Minibinder variants against a Nocardia recombinase domain

A methionine sits at the heart of this site, on a target helix that also carries an aspartate and an arginine, with a second helix and two loops nearby. The target is a resolvase/invertase-type recombinase catalytic domain-containing protein from Nocardia, possibly just one domain of it.

Target sequence: MTKLLPLAYGYLRMDLVDDGDRAEQQITQAAQHLGFQMAAVFREHSPETIVPTAYLDLVCECCRADAHTVIAAPGHLSGMTVPQTVLLDMLATRARAHVREVTL

Starting minibinder, 90 residues: PSEREKLTLKFAKEFFEYLKEKFENEPSMSDEEAFMAVMKFDFFIKILKDNPNYDKEAVEQYEEVFNHFEQYVDEKITYEELKEKVLPLI

Predicted structure:
């Protein structure tokens, strides 16, 4: 087993999934298929706020860990009070990170 | 102004009140807390600028505060210097 796989972090909108544990397992498996080590999954419970806590924690952790890939399900960065363009720009400018969308 | 802009301005004002209380009552700010402040202001600025007719005065204010917090996180200024530079802006 190599310890050189690039790190990824997951992001899940808990309001958009029926079973959070299953969704987390699914995106973790998807990260493995894509060649990433899934380091943690952030579960968002506050998509309506200007300061979505799980999203900001995700950005901070990507910066700390020098991680450049976020795994999310389609639509999980859409329909929030903060526009998707801002969310993607924040990841790109602060962490040099991008989102890989995976079907659940 | 849009609902998103109104919410951003309101949340920033509440965060300014939090910062005033923190500067008054605490002799230091942790690295984690300071970095989160940098992130919050960067976020507010980006949200406002998503509208091409953004509130220019608010963005200029937030950018100035943001820059001082970045300098503090980068250890270019002390906590007392951060306090002196930020309090007049908020």
């Amino acid at each position: 087993m190599t310890k050189l796989l690039p790190l990824a972090y997951g992001y899940l909108r808990m309001d958009l999934v029926d079973d959070g544990d299953r969704a987390e397992q699914q995106i973790t498996q998807a990260a493995q298929h894509l060649g990433f080590q899934m380091a943690a999954v952030f579960r968002e419970h506050s998509p309506e706020t200007i300061v979505p806590t799980a999203y900001l924690d995700l950005v901070c952790e990507c910066c700390r860990a020098d991680a450049h890939t976020v795994i999310a399900a389609p639509g999980h960065l859409s329909g929030m009070t903060v526009p998707q363009t801002v969310l993607l720009d924040m990841l790109a400018t602060r962490a040099r990170a991008h989102v890989r969308e995976v079907t659940l | 102004p849009s609902e998103r802009e109104k919410l951003t301005l309101k949340f920033a004002k509440e965060f300014f009140e939090y910062l005033k209380e923190k500067f008054e009552n605490e002799p230091s700010m942790s690295d984690e807390e300071a970095f989160m402040a940098v992130m919050k202001f960067d976020f507010f600025i980006k949200i406002l600028k998503d509208n091409p007719n953004y509130d220019k005065e608010a963005v200029e204010q937030y950018e100035e505060v943001f820059n001082h917090f970045e300098q503090y996180v980068d250890e270019k200024i002390t906590y007392e210097e951060l306090k002196e530079k930020v309090l007049p802006l908020i």

Every structure and every effect on binding here is computed, not measured.

The binder's second helix lies across target Met90, its first helix reaches the loops bearing target Ile50 and Pro83, and its third approaches target Arg94. Mutations are always in the binder. Each variant is built on and compared with the reference, the best design so far.

The first variant combines Asp50→Leu on helix 2 with Phe66→Glu on helix 3. Asp50 hydrogen-bonds to target Thr85 and rests against Val86, while Phe66 only grazes target Arg94. In terms of predicted binding, the pair makes the binder far superior to the starting design, and this becomes the reference. Leu50 lies against target Pro83 and Val86, and Glu66 forms a salt bridge with target Arg94. Both plausibly match their surroundings, one nonpolar and one charged, but their contributions cannot be separated.

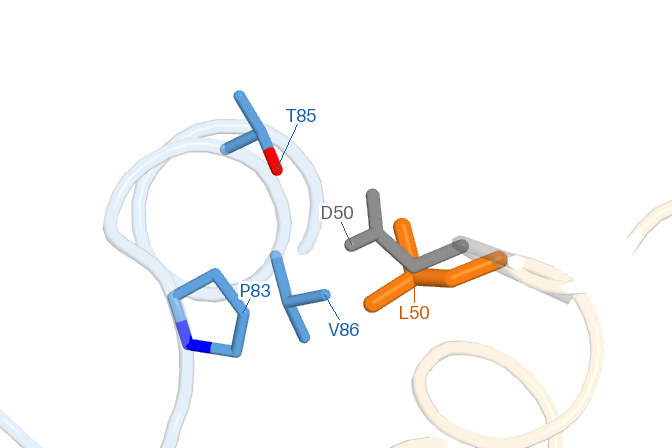
Asp50→Leu, with the old side chain in gray, the new one in orange, and target Pro83, Thr85 and Val86 in blue. Only one of the repeated predictions is pictured each time, with dashes for its possible hydrogen bonds; the description keeps to bonds found in a majority of the models.

Arg4→Pro and Phe11→Ser both alter helix 1. Arg4 hydrogen-bonds to the backbone of target Thr81 and leans on Pro83, and Phe11 touches target Val51. Under these mutations, the interface is predicted to become neither stronger nor weaker, so the reference stays. Both new residues only brush target Ile50, with Pro4 also just reaching target Thr81. The original contacts apparently contribute little.

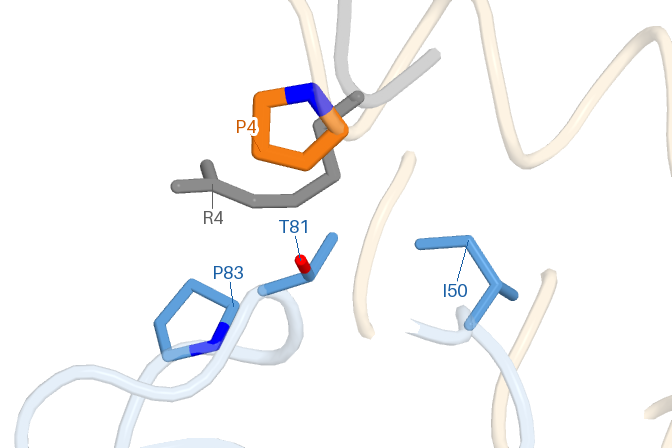
Arg4→Pro beside target Ile50, Thr81 and Pro83.

Lys46→Tyr replaces a helix 2 lysine that lies along target Asp89 and Met90, forming a salt bridge to Asp89 and a hydrogen bond to Thr93. As modelled, this variant engages the target far less strongly than the reference does and is dropped. Tyr46 touches target Val86, Asp89 and Met90 but makes neither polar interaction, and neighboring contacts shift. A rigid, neutral ring probably suits this polar edge poorly.

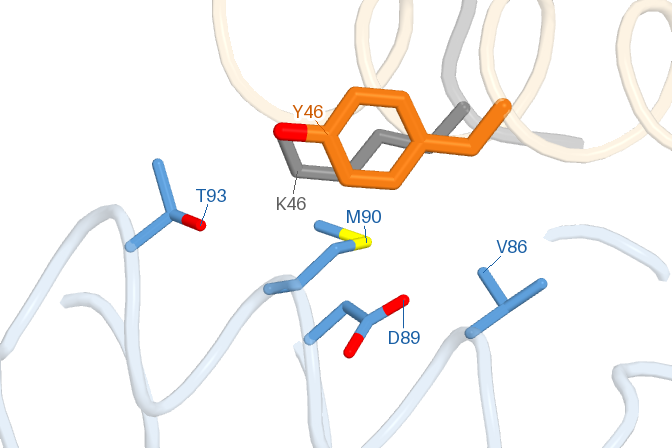
Lys46→Tyr with target Val86, Asp89, Met90 and Thr93.

Lys40→Leu comes with Phe44→Glu, both on helix 2. Lys40 skims target Val51 and Leu56, and Phe44 sits against target Ile50 and Val51. The variant is expected to bind less avidly than the reference and is set aside. The binder adopts a different pose, with Leu40 on target Met90 and Arg94, and Glu44 paired with that arginine. A charge facing the nonpolar loop may disfavor the original arrangement, though either mutation could be responsible.

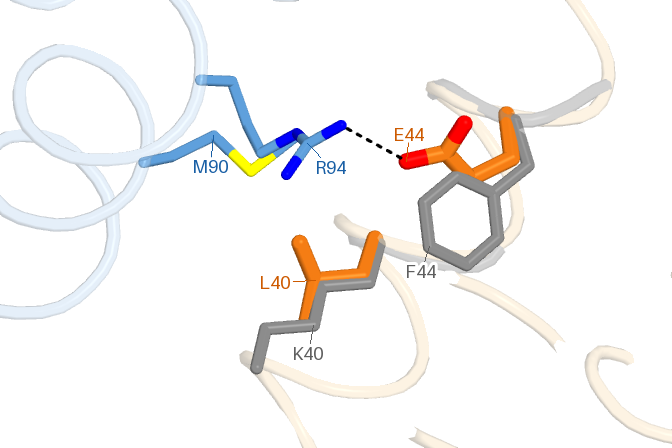
Lys40→Leu and Phe44→Glu near target Met90 and Arg94, with the old binder overlaid on the new pose.

Arg4→Leu changes only the arginine that meets the backbone of target Thr81 and the ring of Pro83. Set against the reference, its computed binding is judged equivalent, and it is not kept. Leu4 still touches target Pro83 but cannot make the hydrogen bond, which suggests that bond is dispensable.

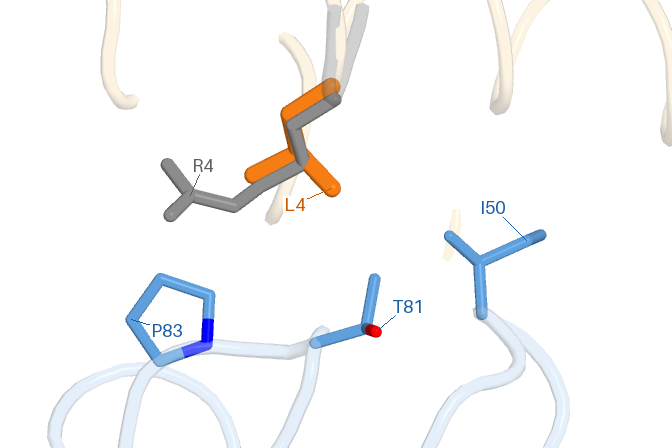
Arg4→Leu with target Ile50, Thr81 and Pro83.

Phe11→Trp and Met36→Trp enlarge two side chains. Phe11 contacts target Val51, while Met36, on helix 2, spans target Leu56 and Cys60. With both in place, the binder is predicted to underperform the reference, which stands. Trp11 shifts to target Thr49 and Ile50, Trp36 retains only target Leu56, and binder Lys46 loses its hydrogen bond to target Thr93. One or both indole rings may be too bulky for the helices to seat as before.

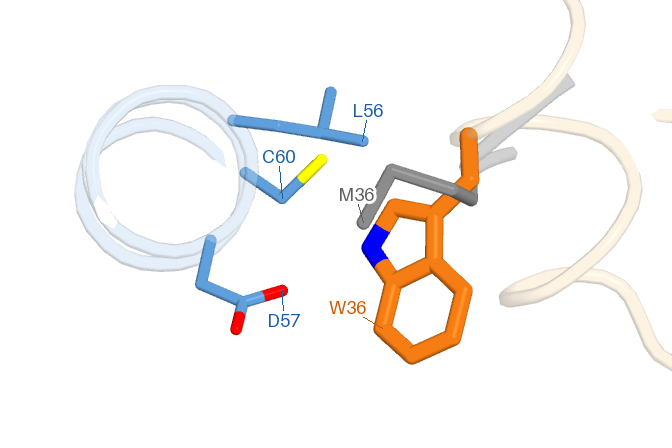
Met36→Trp beside target Leu56, Asp57 and Cys60.

Ala12→Ser is paired with Lys46→Arg. Ala12, on helix 1, has no consistent target contact, whereas Lys46 meets target Asp89, Met90 and Thr93. For predicted binding, the pair leaves the binder on par with the reference and is not adopted. Ser12 stays out of the interface. Arg46 touches target Val86 and Met90 and keeps the hydrogen bond to Thr93, but it lacks the Asp89 salt bridge and approaches the like charge of target Arg94. Considered alongside tyrosine, this suggests that a long, flexible, positive side chain matters more than that particular salt bridge.

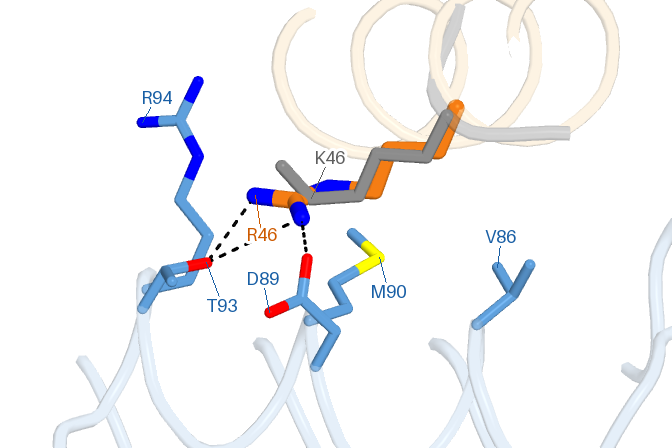
Lys46→Arg among target Val86, Asp89, Met90, Thr93 and Arg94.

Met39→Tyr and Leu50→Met both lie on helix 2. Met39 rests on target Cys60, Met90 and Arg94, and Leu50 on target Pro83 and Val86. Under these mutations, the modelled interface becomes much weaker, and the reference holds. Each new residue keeps its predecessor's partners, yet binder Phe35 comes away from target Cys60 and Cys63, and binder Phe11 from target Val51. The tyrosine may prop the surfaces apart, although its effect is not isolated.

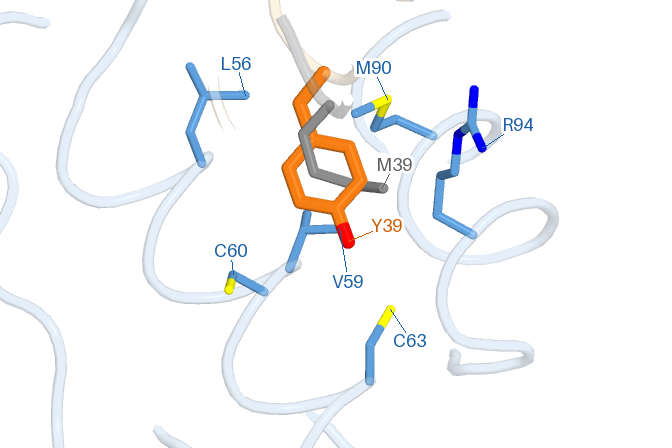
Met39→Tyr with target Leu56, Val59, Cys60, Cys63, Met90 and Arg94.

Met39→Val shortens that same methionine, which reaches from target Cys60 to Met90 and Arg94. In the prediction, this variant engages the target more strongly than the reference does, and it takes over as reference. Val39 keeps target Cys60 and Met90, adds Val59 and no longer reaches Arg94. A compact nonpolar group likely fits more comfortably where the two target helices meet.

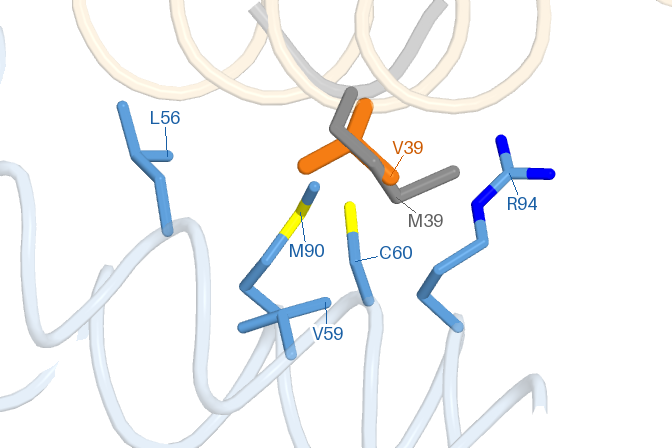
Met39→Val with target Leu56, Val59, Cys60, Met90 and Arg94.

Phe11→Ala and Phe43→Leu remove two rings. Phe11 now touches target Ile50 and Val51. Phe43, midway along helix 2, is surrounded by target Pro52, Tyr55, Leu56, Val82, Val86, Leu87 and Met90. The variant is expected to bind more avidly than the reference, and both mutations are carried forward. Ala11 scarcely reaches target Ile50, and Leu43 retains just target Val82 and Met90. The contacts do not explain the gain. Relief of crowding is possible, but neither mutation can be credited alone.

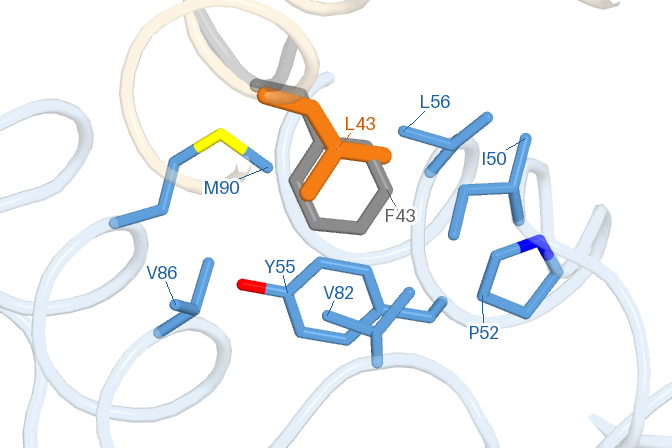
Phe43→Leu among target Ile50, Pro52, Tyr55, Leu56, Val82, Val86 and Met90.

Thr8→Ile and Ala11→Gly change helix 1 residues that each only graze target Ile50. Compared with the reference, the variant's computed binding is judged worse, and it is discarded. Ile8 settles against target Ile50, while Gly11 has no lasting contact. Glycine tends to destabilize helices, which may outweigh the added packing.

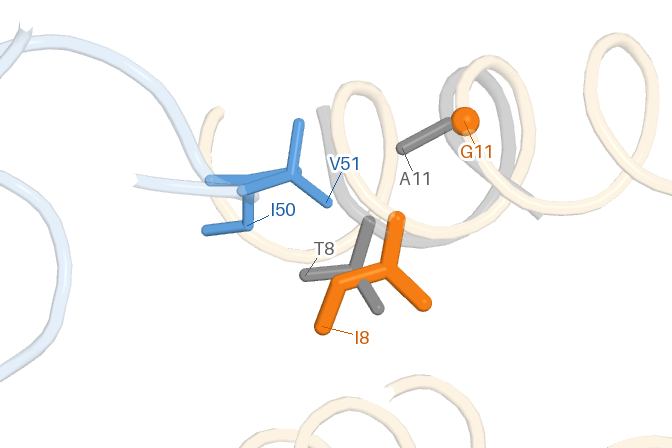
Thr8→Ile and Ala11→Gly near target Ile50 and Val51.

Arg4→Tyr comes with Thr8→Leu. Arg4 still contacts target Thr81 and Pro83, and Thr8 lies at the fringe of target Ile50. With these in place, the modelled binder appears to underperform the reference, so neither is kept. Tyr4 rests on target Ile50 and Thr81 without the hydrogen bond or the Pro83 contact, and Leu8 hardly meets the target. Proline at position 4 gives up the same interactions without evident cost, so those losses alone do not account for the result.

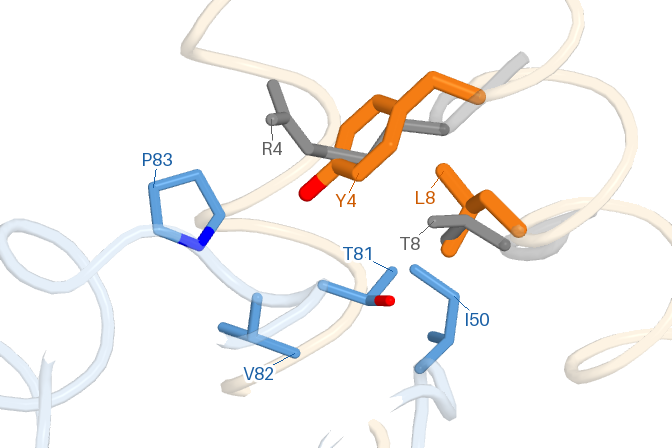
Arg4→Tyr and Thr8→Leu with target Ile50, Thr81, Val82 and Pro83.

Arg4→Lys is combined with Glu32→Arg. Arg4 holds the target loop at Thr81 and Pro83, while Glu32, early in helix 2, has no stable partner on the target. In terms of predicted binding, the pair puts the binder level with the reference, which remains. Lys4 reproduces the arginine's contacts. Arg32 forms salt bridges with target Asp57 and Glu61 and touches Cys60. These charge pairs may only just repay the cost of shedding water.

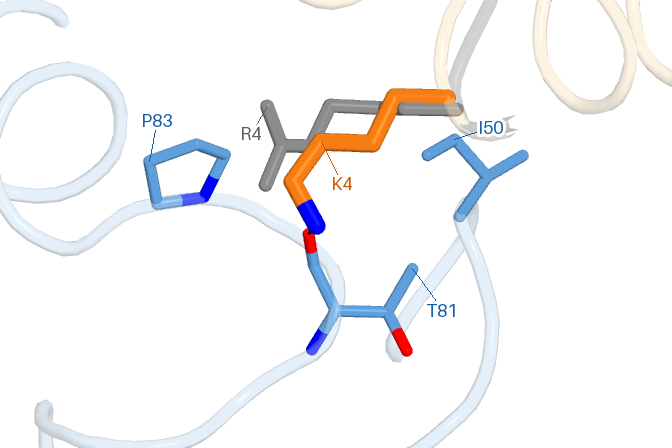
Arg4→Lys beside target Ile50, Thr81 and Pro83.

Leu7→Asn puts a polar amide where a helix 1 leucine leans on target Ile50. Under this mutation, the interface is expected to be about as strong as before, and the reference is unchanged. Asn7 still touches target Ile50, now joined by binder Ala11, while binder Arg4 loses its hydrogen bond to target Thr81. This position does not seem to require a hydrophobic residue.

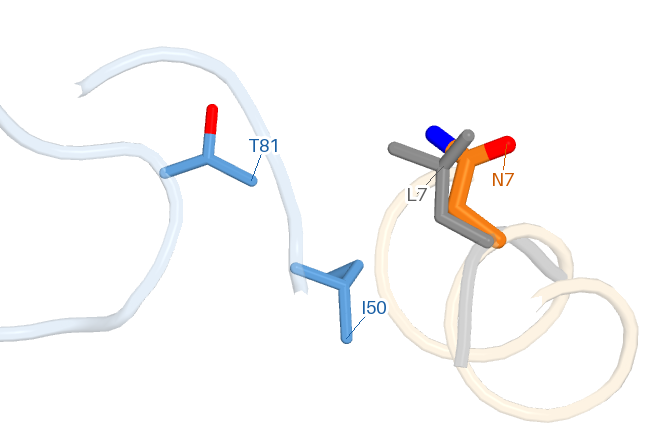
Leu7→Asn near target Ile50 and Thr81.

Leu7→Val places a shorter, branched side chain at the same contact with target Ile50. As computed, the variant engages the target about as strongly as the reference does and is not taken up. Val7 keeps the contact, and binder Arg4 also reaches target Ile50 while losing its bond to target Thr81. Position 7 looks tolerant of modest changes in both size and polarity.

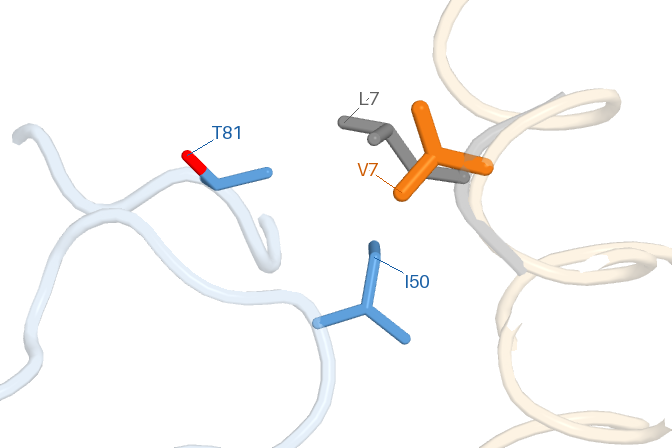
Leu7→Val near target Ile50 and Thr81.

Met36→Leu and Leu43→Met exchange residue types along helix 2. Met36 covers target Leu56, Asp57 and Cys60, and Leu43 meets target Val82 and Met90. The variant is predicted to bind about as well as the reference, which is retained. Leu36 keeps only target Cys60, whereas Met43 adds target Pro52 and Leu56. Binder Val39 leaves target Met90, and binder Lys46 loses its salt bridge to target Asp89. The gains and losses may roughly cancel.

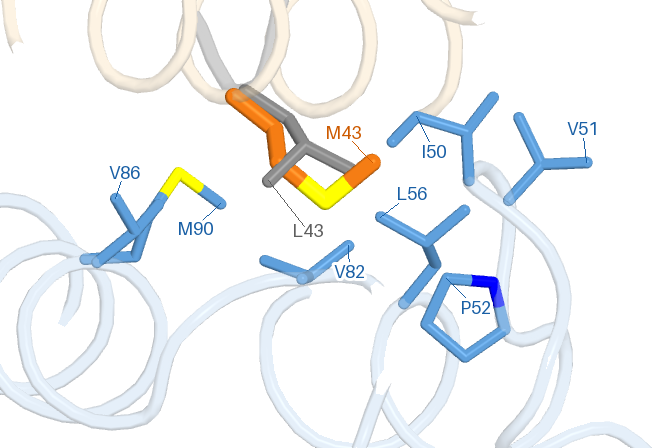
Leu43→Met among target Ile50, Val51, Pro52, Leu56, Val82, Val86 and Met90.

Phe35→Glu and Glu66→Gln add a negative charge on helix 2 and remove one from helix 3. Phe35 lies over target Cys60 and Cys63, and Glu66 pairs with target Arg94. Weighed against the reference, the variant's modelled binding is judged equivalent, and the reference stays. Glu35 forms a salt bridge with target Arg64, while Gln66 only skims target Arg94. The new pair may offset what is lost, or the original contacts may each matter only modestly.

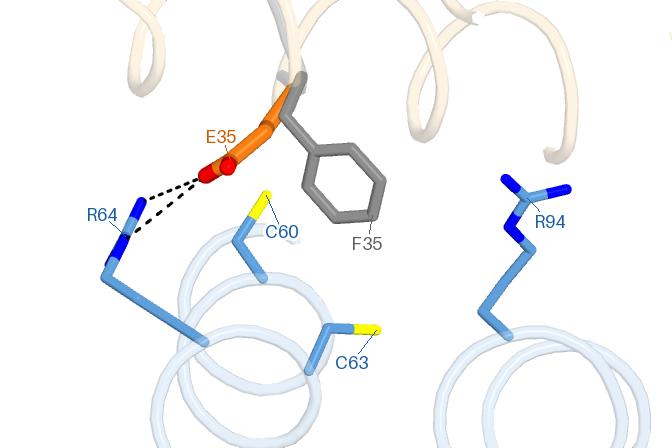
Phe35→Glu with target Cys60, Cys63, Arg64 and Arg94.

The best design overall carries Phe11→Ala, Met39→Val, Phe43→Leu, Asp50→Leu and Phe66→Glu. Its predicted binding is far better than that of the starting design, and its interface is modelled with confidence.

Final sequence: PSEREKLTLKAAKEFFEYLKEKFENEPSMSDEEAFMAVVKFDLFIKILKLNPNYDKEAVEQYEEVENHFEQYVDEKITYEELKEKVLPLI

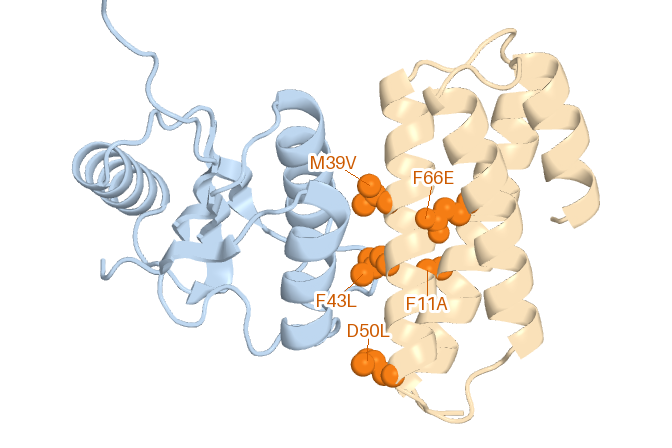
The whole final complex, with the target in pale blue, the binder in pale orange, and side chains that differ from the start as orange spheres.

The predictions favor an interface carried by a nonpolar stripe of moderately sized side chains on binder helix 2. Position 39 does best with a compact residue such as valine, facing target Val59, Cys60 and Met90. Position 43 takes leucine or methionine against target Val82 and Met90, and position 50 takes leucine against target Pro83 and Val86, though both preferences come from paired mutations. Binder Phe35, Met36, Phe44 and Ile47 extend the stripe.

At its edge, the predictions favor lysine or arginine at binder position 46, near target Asp89 and Thr93. The best design also surrounds target Arg94 with binder Asp42, Glu66 and Glu70, although Glu66 is replaceable in at least one pairing. Helix 1 is more forgiving, accepting several residues at positions 4 and 7 and a small one at 11.

The clearest thing to avoid is tyrosine at binder position 46. Paired mutations also argue against large rings at 36 and 39, and against an acid at 44 together with leucine at 40. On helix 1, predicted binding falls when a larger nonpolar residue at 8 accompanies glycine at 11 or tyrosine at 4.